The binder covers a mostly helical surface of an ASCH domain-containing protein from the Terrabacteria group, where small and hydrophobic side chains lie among charged ones. It is a 63-residue minibinder with two helices joined by a loop. All structures and binding effects described here are computed, not measured.

Target: MAAIDVLRLHAAELAAALSADAEVLEEGDRLFVLLSKVSLPQGRFAVAASDVLFIGDKQYPLSSMDMFWVEREVVQPDGSVPQNADSIEQYLGRAWRRFSWHRNGVWRVDGNPLLDHFAFFEARLADVR

Starting binder: QARLSAEDRRALAVFERLKERILENARYREDGNPAGYRRALESVERKRQRFLRRARERERARQ

Backbone model:
């Protein structure tokens, strides 16, 4: 089974739980997971929800994902840029705010590693300053 | 309500996996911020409750 097909199965599981749309897209050597309108931690950001982008490659699930990208508008309520989130990058014809946080735990290749990465995203967003 | 579909029950289990991984992720954080991981667990629980509301609405609509 090709990496993109595996990622599509994993993304579908996550999307069903979130009651949200998920898209898996390929550009060059990258695979993207685009989650639509993911609710953000209440009261922590200027916006209540954001599209979310995760980036991997064609070695998924053996290769890991790292960092995460959200809409540019995901800033602190006072408009200040969150810690480690000052980079703006272009993917899929859109601007994205990169949260340059790295996983320190083990990347588990069995089961659904995308769920583990979403948990990393949730934990980091709830804590970032 | 015991009327959730097998598919919905499987999706619901994802939230328990997410909470488990959040707690594991907190163990690897150098700065040790208990309030941060509590907020993350609350965020997942809000998503779980939203899922439950929508699942129940879907089930009622099918009846």
């Amino acid at each position: 089974m090709a990496a993109i097909d595996v990622l599509r199965l994993h993304a579908a599981e996550l999307a069903a739980a979130l009651s949200a749309d998920a898209e898996v897209l390929e550009e060059g050597d990258r695979l993207f997971v685009l989650l639509s309108k993911v609710s953000l931690p209440q009261g922590r950001f200027a916006v209540a929800a954001s599209d979310v982008l995760f980036i991997g490659d064609k070695q998924y699930p053996l290769s890991s994902m790292d960092m995460f990208w959200v809409e540019r508008e995901v800033v602190q309520p006072d408009g200040s840029v969150p810690q480690n989130a000052d980079s703006i990058e272009q993917y899929l014809g859109r601007a994205w705010r990169r949260f340059s946080w790295h996983r320190n735990g083990v990347w588990r290749v069995d089961g659904n590693p995308l769920l583990d990465h979403f948990a990393f995203f949730e934990a980091r967003l709830a804590d970032v300053r | 309500q015991a009327r959730l579909s097998a598919e919905d029950r499987r999706a619901l289990a994802v939230f328990e996996r997410l909470k488990e991984r959040i707690l594991e992720n907190a163990r690897y954080r150098e700065d040790g911020n208990p309030a941060g991981y509590r907020r993350a667990l609350e965020s997942v629980e809000r998503k779980r409750q939203r899922f439950l509301r929508r699942a129940r609405e879907r089930e009622r609509a099918r009846q």

Binder V14, F15, L18 and I22 on helix 1 rest against a patch formed by target A17, L115, F118 and A119, while helix 2 reaches target S39 and E122. Each variant is compared with the baseline, the best design so far. Replacements are always in the binder.

## N25K/G36F

The predicted result for N25K/G36F is a loss relative to the baseline. K25 on helix 1 only grazes target F120, much as asparagine did. F36 on helix 2 gains packing against target A123 and D127, but binder I22 leaves target A119 and binder R29 loses its salt bridge to D127. The ring may be wedging its neighbours away.

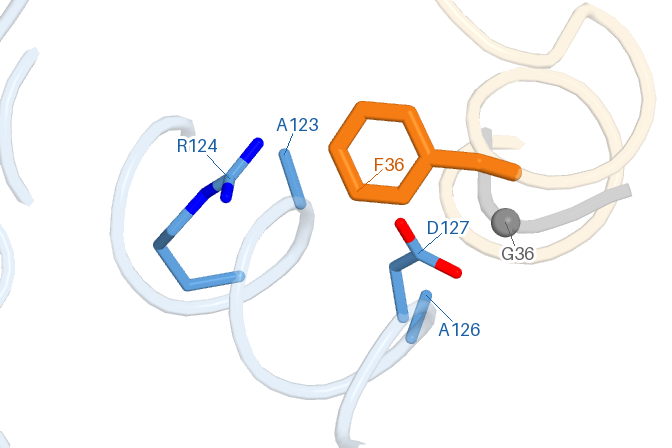
G36F beside target A123, R124, A126 and D127, with the old side chain gray, the new one orange and target residues blue. Dashes in these pictures mark polar contacts in a single prediction; only those that persist from model to model count as bonds in the text.

## R46K/F51I

With R46K/F51I, predicted binding deteriorates sharply. On helix 2, R46 only brushed target Q42, whereas F51 packed against target A17. Losing the ring is a plausible cause, but the variant has no reliable pose to inspect.

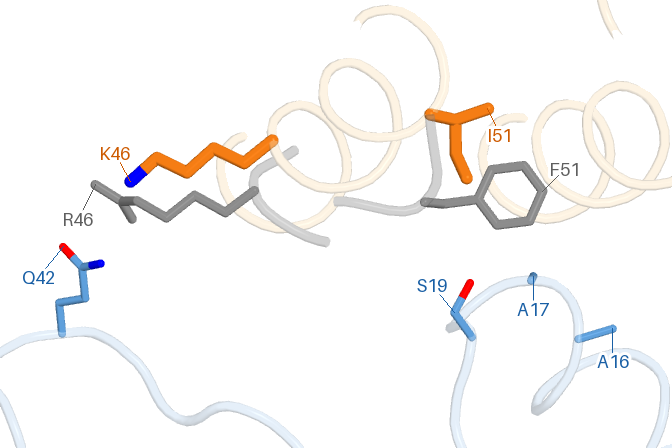
F51I and R46K with target A16, A17, S19 and Q42.

## Y28F/S43N

Y28F/S43N is expected to leave binding about as it is. Without its hydroxyl, residue 28 on helix 1 drifts from target G105. On helix 2, N43 trades serine's hydrogen bond to target E122 for packing against P41. Neither original contact seems essential, and the baseline stays.

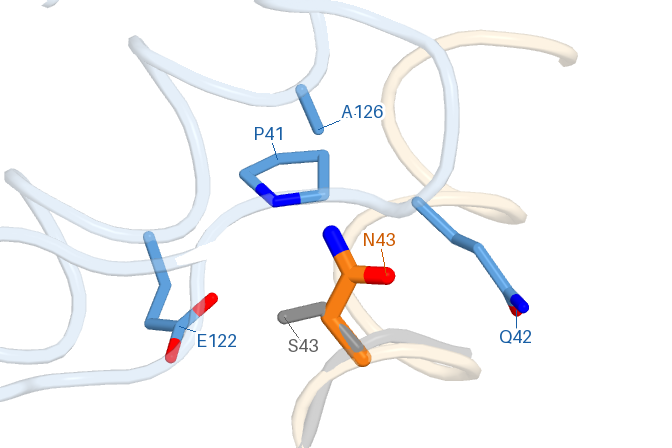
S43N with target P41, Q42, E122 and A126.

## R21E/R54Q

R21E/R54Q performs on par with the baseline in the model. Binder R21 paired with target D116 while sitting near the like-charged R108. Glutamate inverts this, pairing with target R103 and R108 but lying close to D116, and binder E24 loses its own bridge to R108. These changes may cancel. Q54 replaces packing against target S19 with a hydrogen bond.

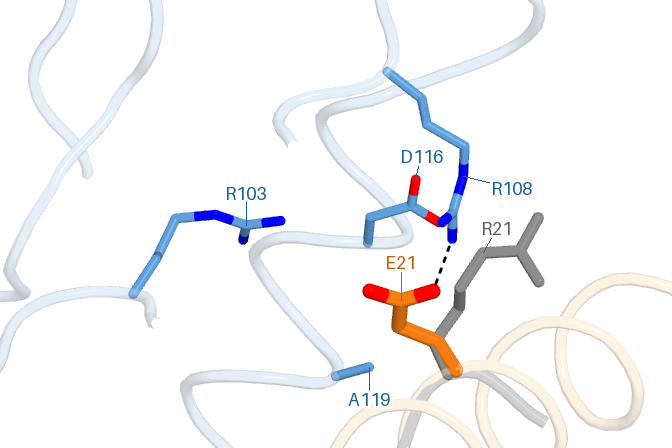
R21E among target R103, R108, D116 and A119.

## N33G/R54H

N33G/R54H moves predicted binding essentially nowhere. Glycine in the loop gives up asparagine's hydrogen bond and packing with target D127, while H54 keeps the packing on target S19 and adds a hydrogen bond. Either these contacts matter little, or the gain offsets the loss.

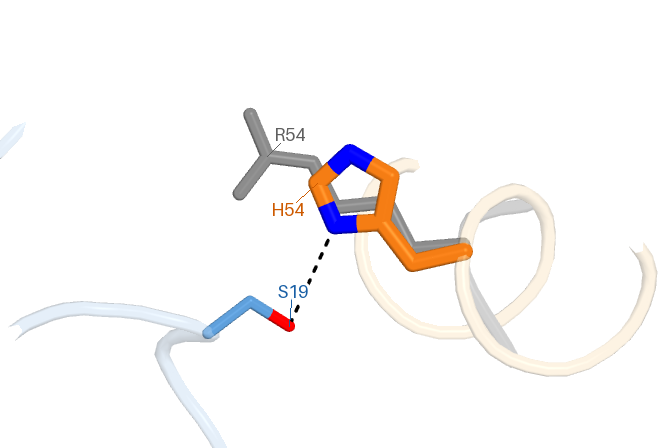
R54H next to target S19.

## A40P/F51Y

For A40P/F51Y, the computed outcome is a large loss. Y51 packs on target A17 as phenylalanine did, and P40 moves closer to target A123 and A126. However, the links from binder R17 to target D116 and binder N33 to target D127 break. Proline lacks a backbone NH and may distort helix 2.

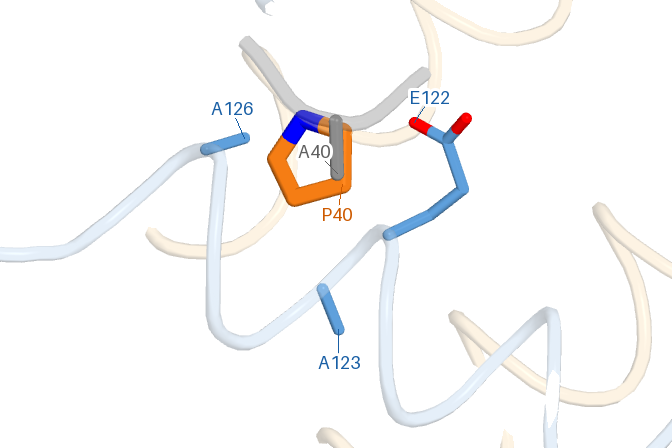
A40P facing target E122, A123 and A126.

## L18A/N25I

Predicted binding falls with L18A/N25I. Binder L18 filled the hydrophobic patch of target L115, F118 and A119, and alanine scarcely reaches the latter two. I25 gains packing on target F120, and binder K47 on target F118, but these apparently cannot make up for the missing leucine.

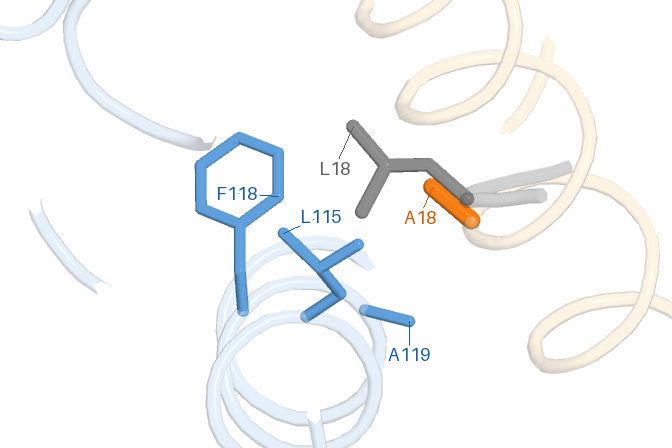
L18A against target L115, F118 and A119.

## F15M/S43M

F15M/S43M is expected to weaken binding greatly. It removes the helix 1 ring that lay on target A17 and puts a long nonpolar chain where serine hydrogen-bonded to target E122. No dependable pose emerges, so either replacement could be responsible.

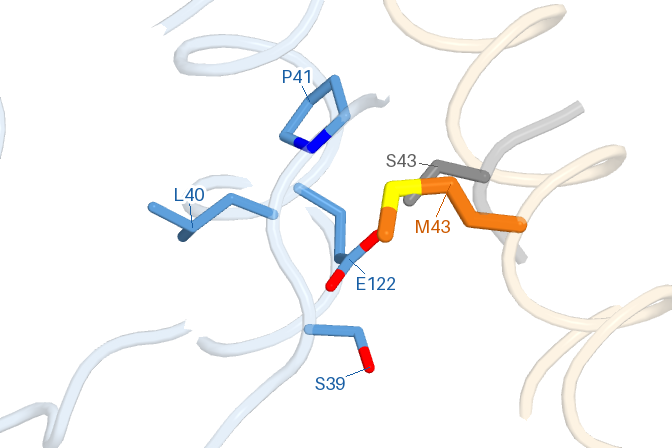
S43M with target S39, L40, P41 and E122.

## A11N/F51Y

A11N/F51Y outperforms the baseline in the prediction and becomes the new baseline. N11, early in helix 1, extends alanine's contact with target A17 to A16 as well, and Y51 keeps a ring on A17. Binder R17 switches its salt bridge from target D116 to E13. Neither replacement can take sole credit, but tyrosine is evidently acceptable here, which points to proline as the problem in A40P/F51Y.

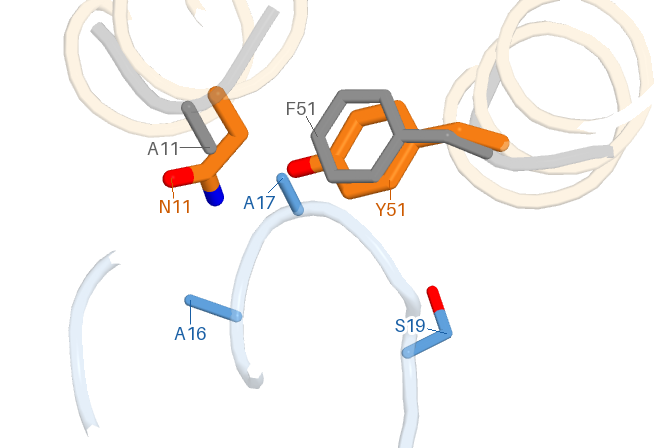
F51Y and A11N near target A16, A17 and S19.

## N11A/G36A

N11A/G36A makes no appreciable difference to predicted binding. Restoring alanine drops the contact with target A16 and returns binder R17 to target D116, while A36 adds packing on target D127. N11 therefore seems dispensable, unless A36 compensates. The baseline keeps N11 and G36.

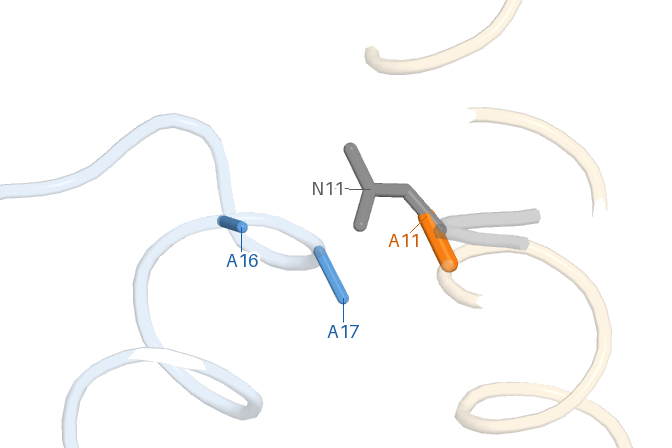
N11A beside target A16 and A17.

## E16P/Y51F

The modelled result for E16P/Y51F is parity with the baseline. Binder residue 16 makes no lasting target contact as either glutamate or proline, and F51 still packs on target A17, although binder N11 loses its packing. Either ring appears to serve at 51. The contacts do not explain why helix 1 tolerates this proline.

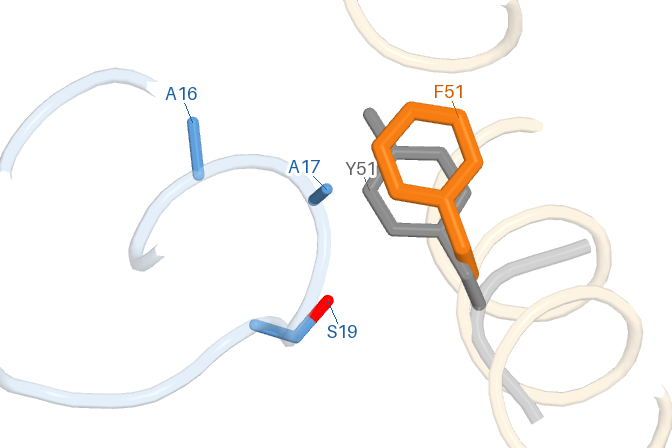
Y51F with target A16, A17 and S19.

## V14F/R39M

With V14F/R39M, computed binding drops steeply. F14 keeps valine's contacts with target E13, A17 and L115 and adds L14, but binder L18 loses its hold on L115, suggesting crowding. On helix 2, M39 still packs on target R44 and avoids the like charge, yet forfeits arginine's hydrogen bond to the target A126 backbone and its salt bridge to D127. Either change could be costly.

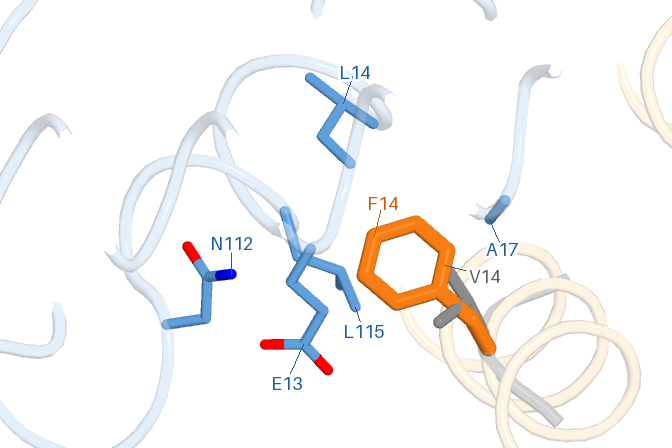
V14F among target E13, L14, A17, N112 and L115.

## N33I/R46E

N33I/R46E is expected to weaken binding. Isoleucine cannot keep the loop's hydrogen bond to target D127 and loses steady contact, while E46 skims target Q42 as arginine did. Since N33G/R54H gave up the same bond without evident cost, the contacts alone do not explain this result.

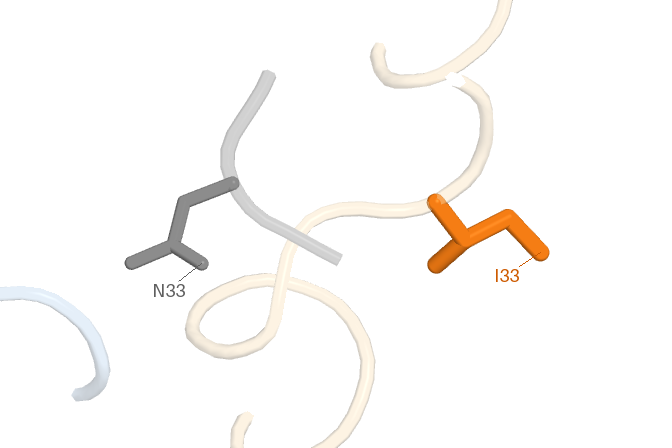
N33I, with the old binder laid onto the new pose and no target residue near enough to draw.

## N25D/R50K

N25D/R50K does better than the baseline in the model, and both replacements are carried forward. N25 had no stable partner, whereas D25 forms a salt bridge with target R124. Binder R29 now also packs on R124, perhaps because the acid eases repulsion between the arginines. K50 loses only a faint contact with target S39. The new charge pair is the likelier source of the gain, though it is not tested alone.

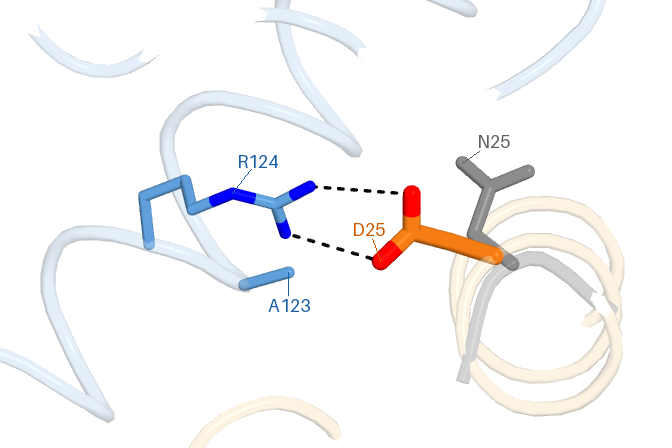
N25D next to target A123 and R124.

## Q1M/E59A

Q1M/E59A leaves predicted binding about where it was. Neither the N-terminal residue nor position 59, late in helix 2, holds a target contact before or after, so little effect is unsurprising. The baseline is unchanged.

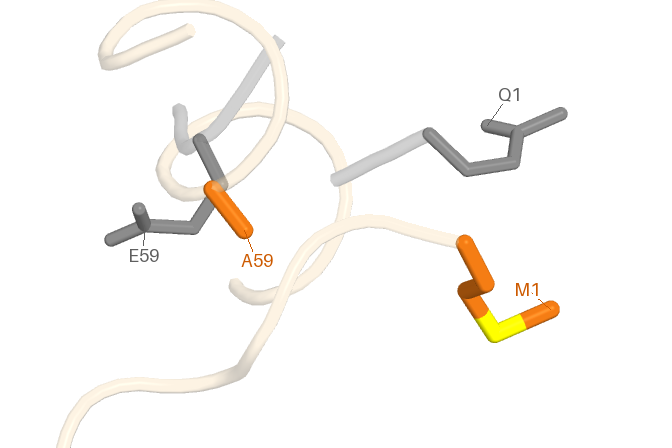
Q1M and E59A, with no target residue close enough to draw.

## R21E/E24K

The prediction for R21E/E24K is a loss against the baseline. E21 again pairs with target R108 at the price of sitting near D116. K24 turns a salt bridge with R108 into a like-charge encounter, and binder R29 loses its bridge to target D127. Because R21E was tolerated alongside R54Q in an earlier baseline, K24 is the stronger suspect.

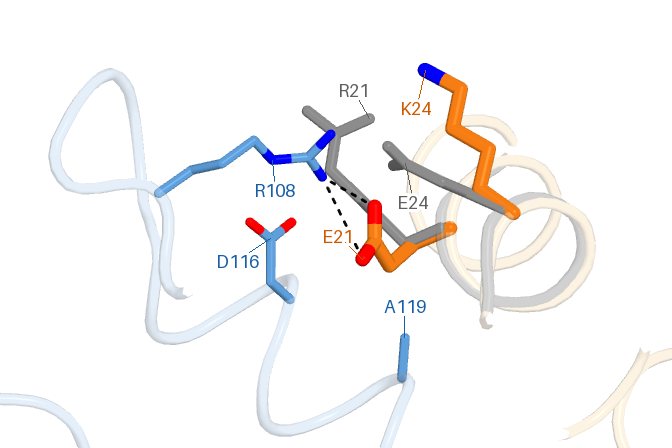
R21E and E24K with target R108, D116 and A119.

## I22F/K47L

Predicted binding deteriorates severely with I22F/K47L, and no trustworthy pose remains. Binder I22 packed on target A119, where a ring may not fit. K47 on helix 2 formed a salt bridge with target E122 and a hydrogen bond to the S39 backbone, neither of which a leucine side chain can supply.

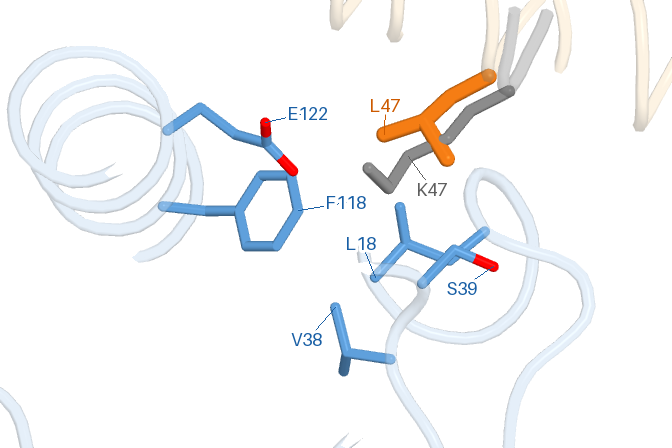
K47L with target L18, V38, S39, F118 and E122.

## What the target asks of a binder

The best design carries A11N/N25D/R50K/F51Y. It is predicted to bind far better than the start, with a confidently modelled interface.

Final binder: QARLSAEDRRNLAVFERLKERILEDARYREDGNPAGYRRALESVERKRQKYLRRARERERARQ

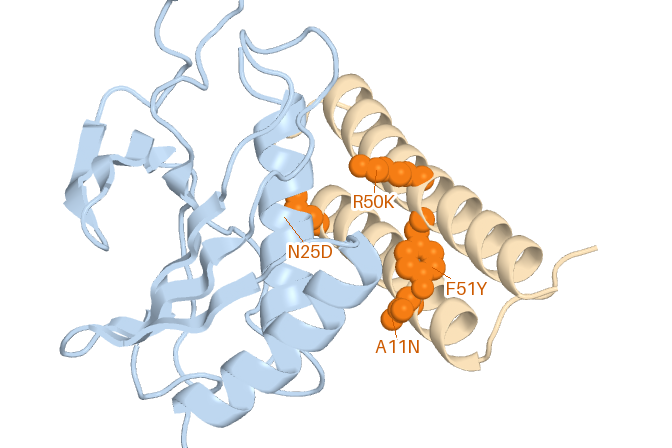
The final complex, with the target pale blue, the binder pale orange and side chains that differ from the start as orange spheres.

The predictions favor a snug hydrophobic centre: binder V14, L18 and I22 against target L115, F118 and A119, with F15 and an aromatic residue at 51 on target A17. Around it they favor complementary charges, with binder E24 and D25 facing target R108 and R124, and binder K47 and R29 facing target E122 and D127. Binder R39 is worth keeping for its hydrogen bond to the target A126 backbone. Binder positions 21 and 54 appear more forgiving.

As replacements were tried in pairs, individual blame remains an inference. The predictions argue against bulky rings at binder 14, 22 and 36, shrinking L18, removing the rings at 15 or 51, proline at 40, lysine at 24 or 25, and nonpolar side chains in place of R39, S43 or K47.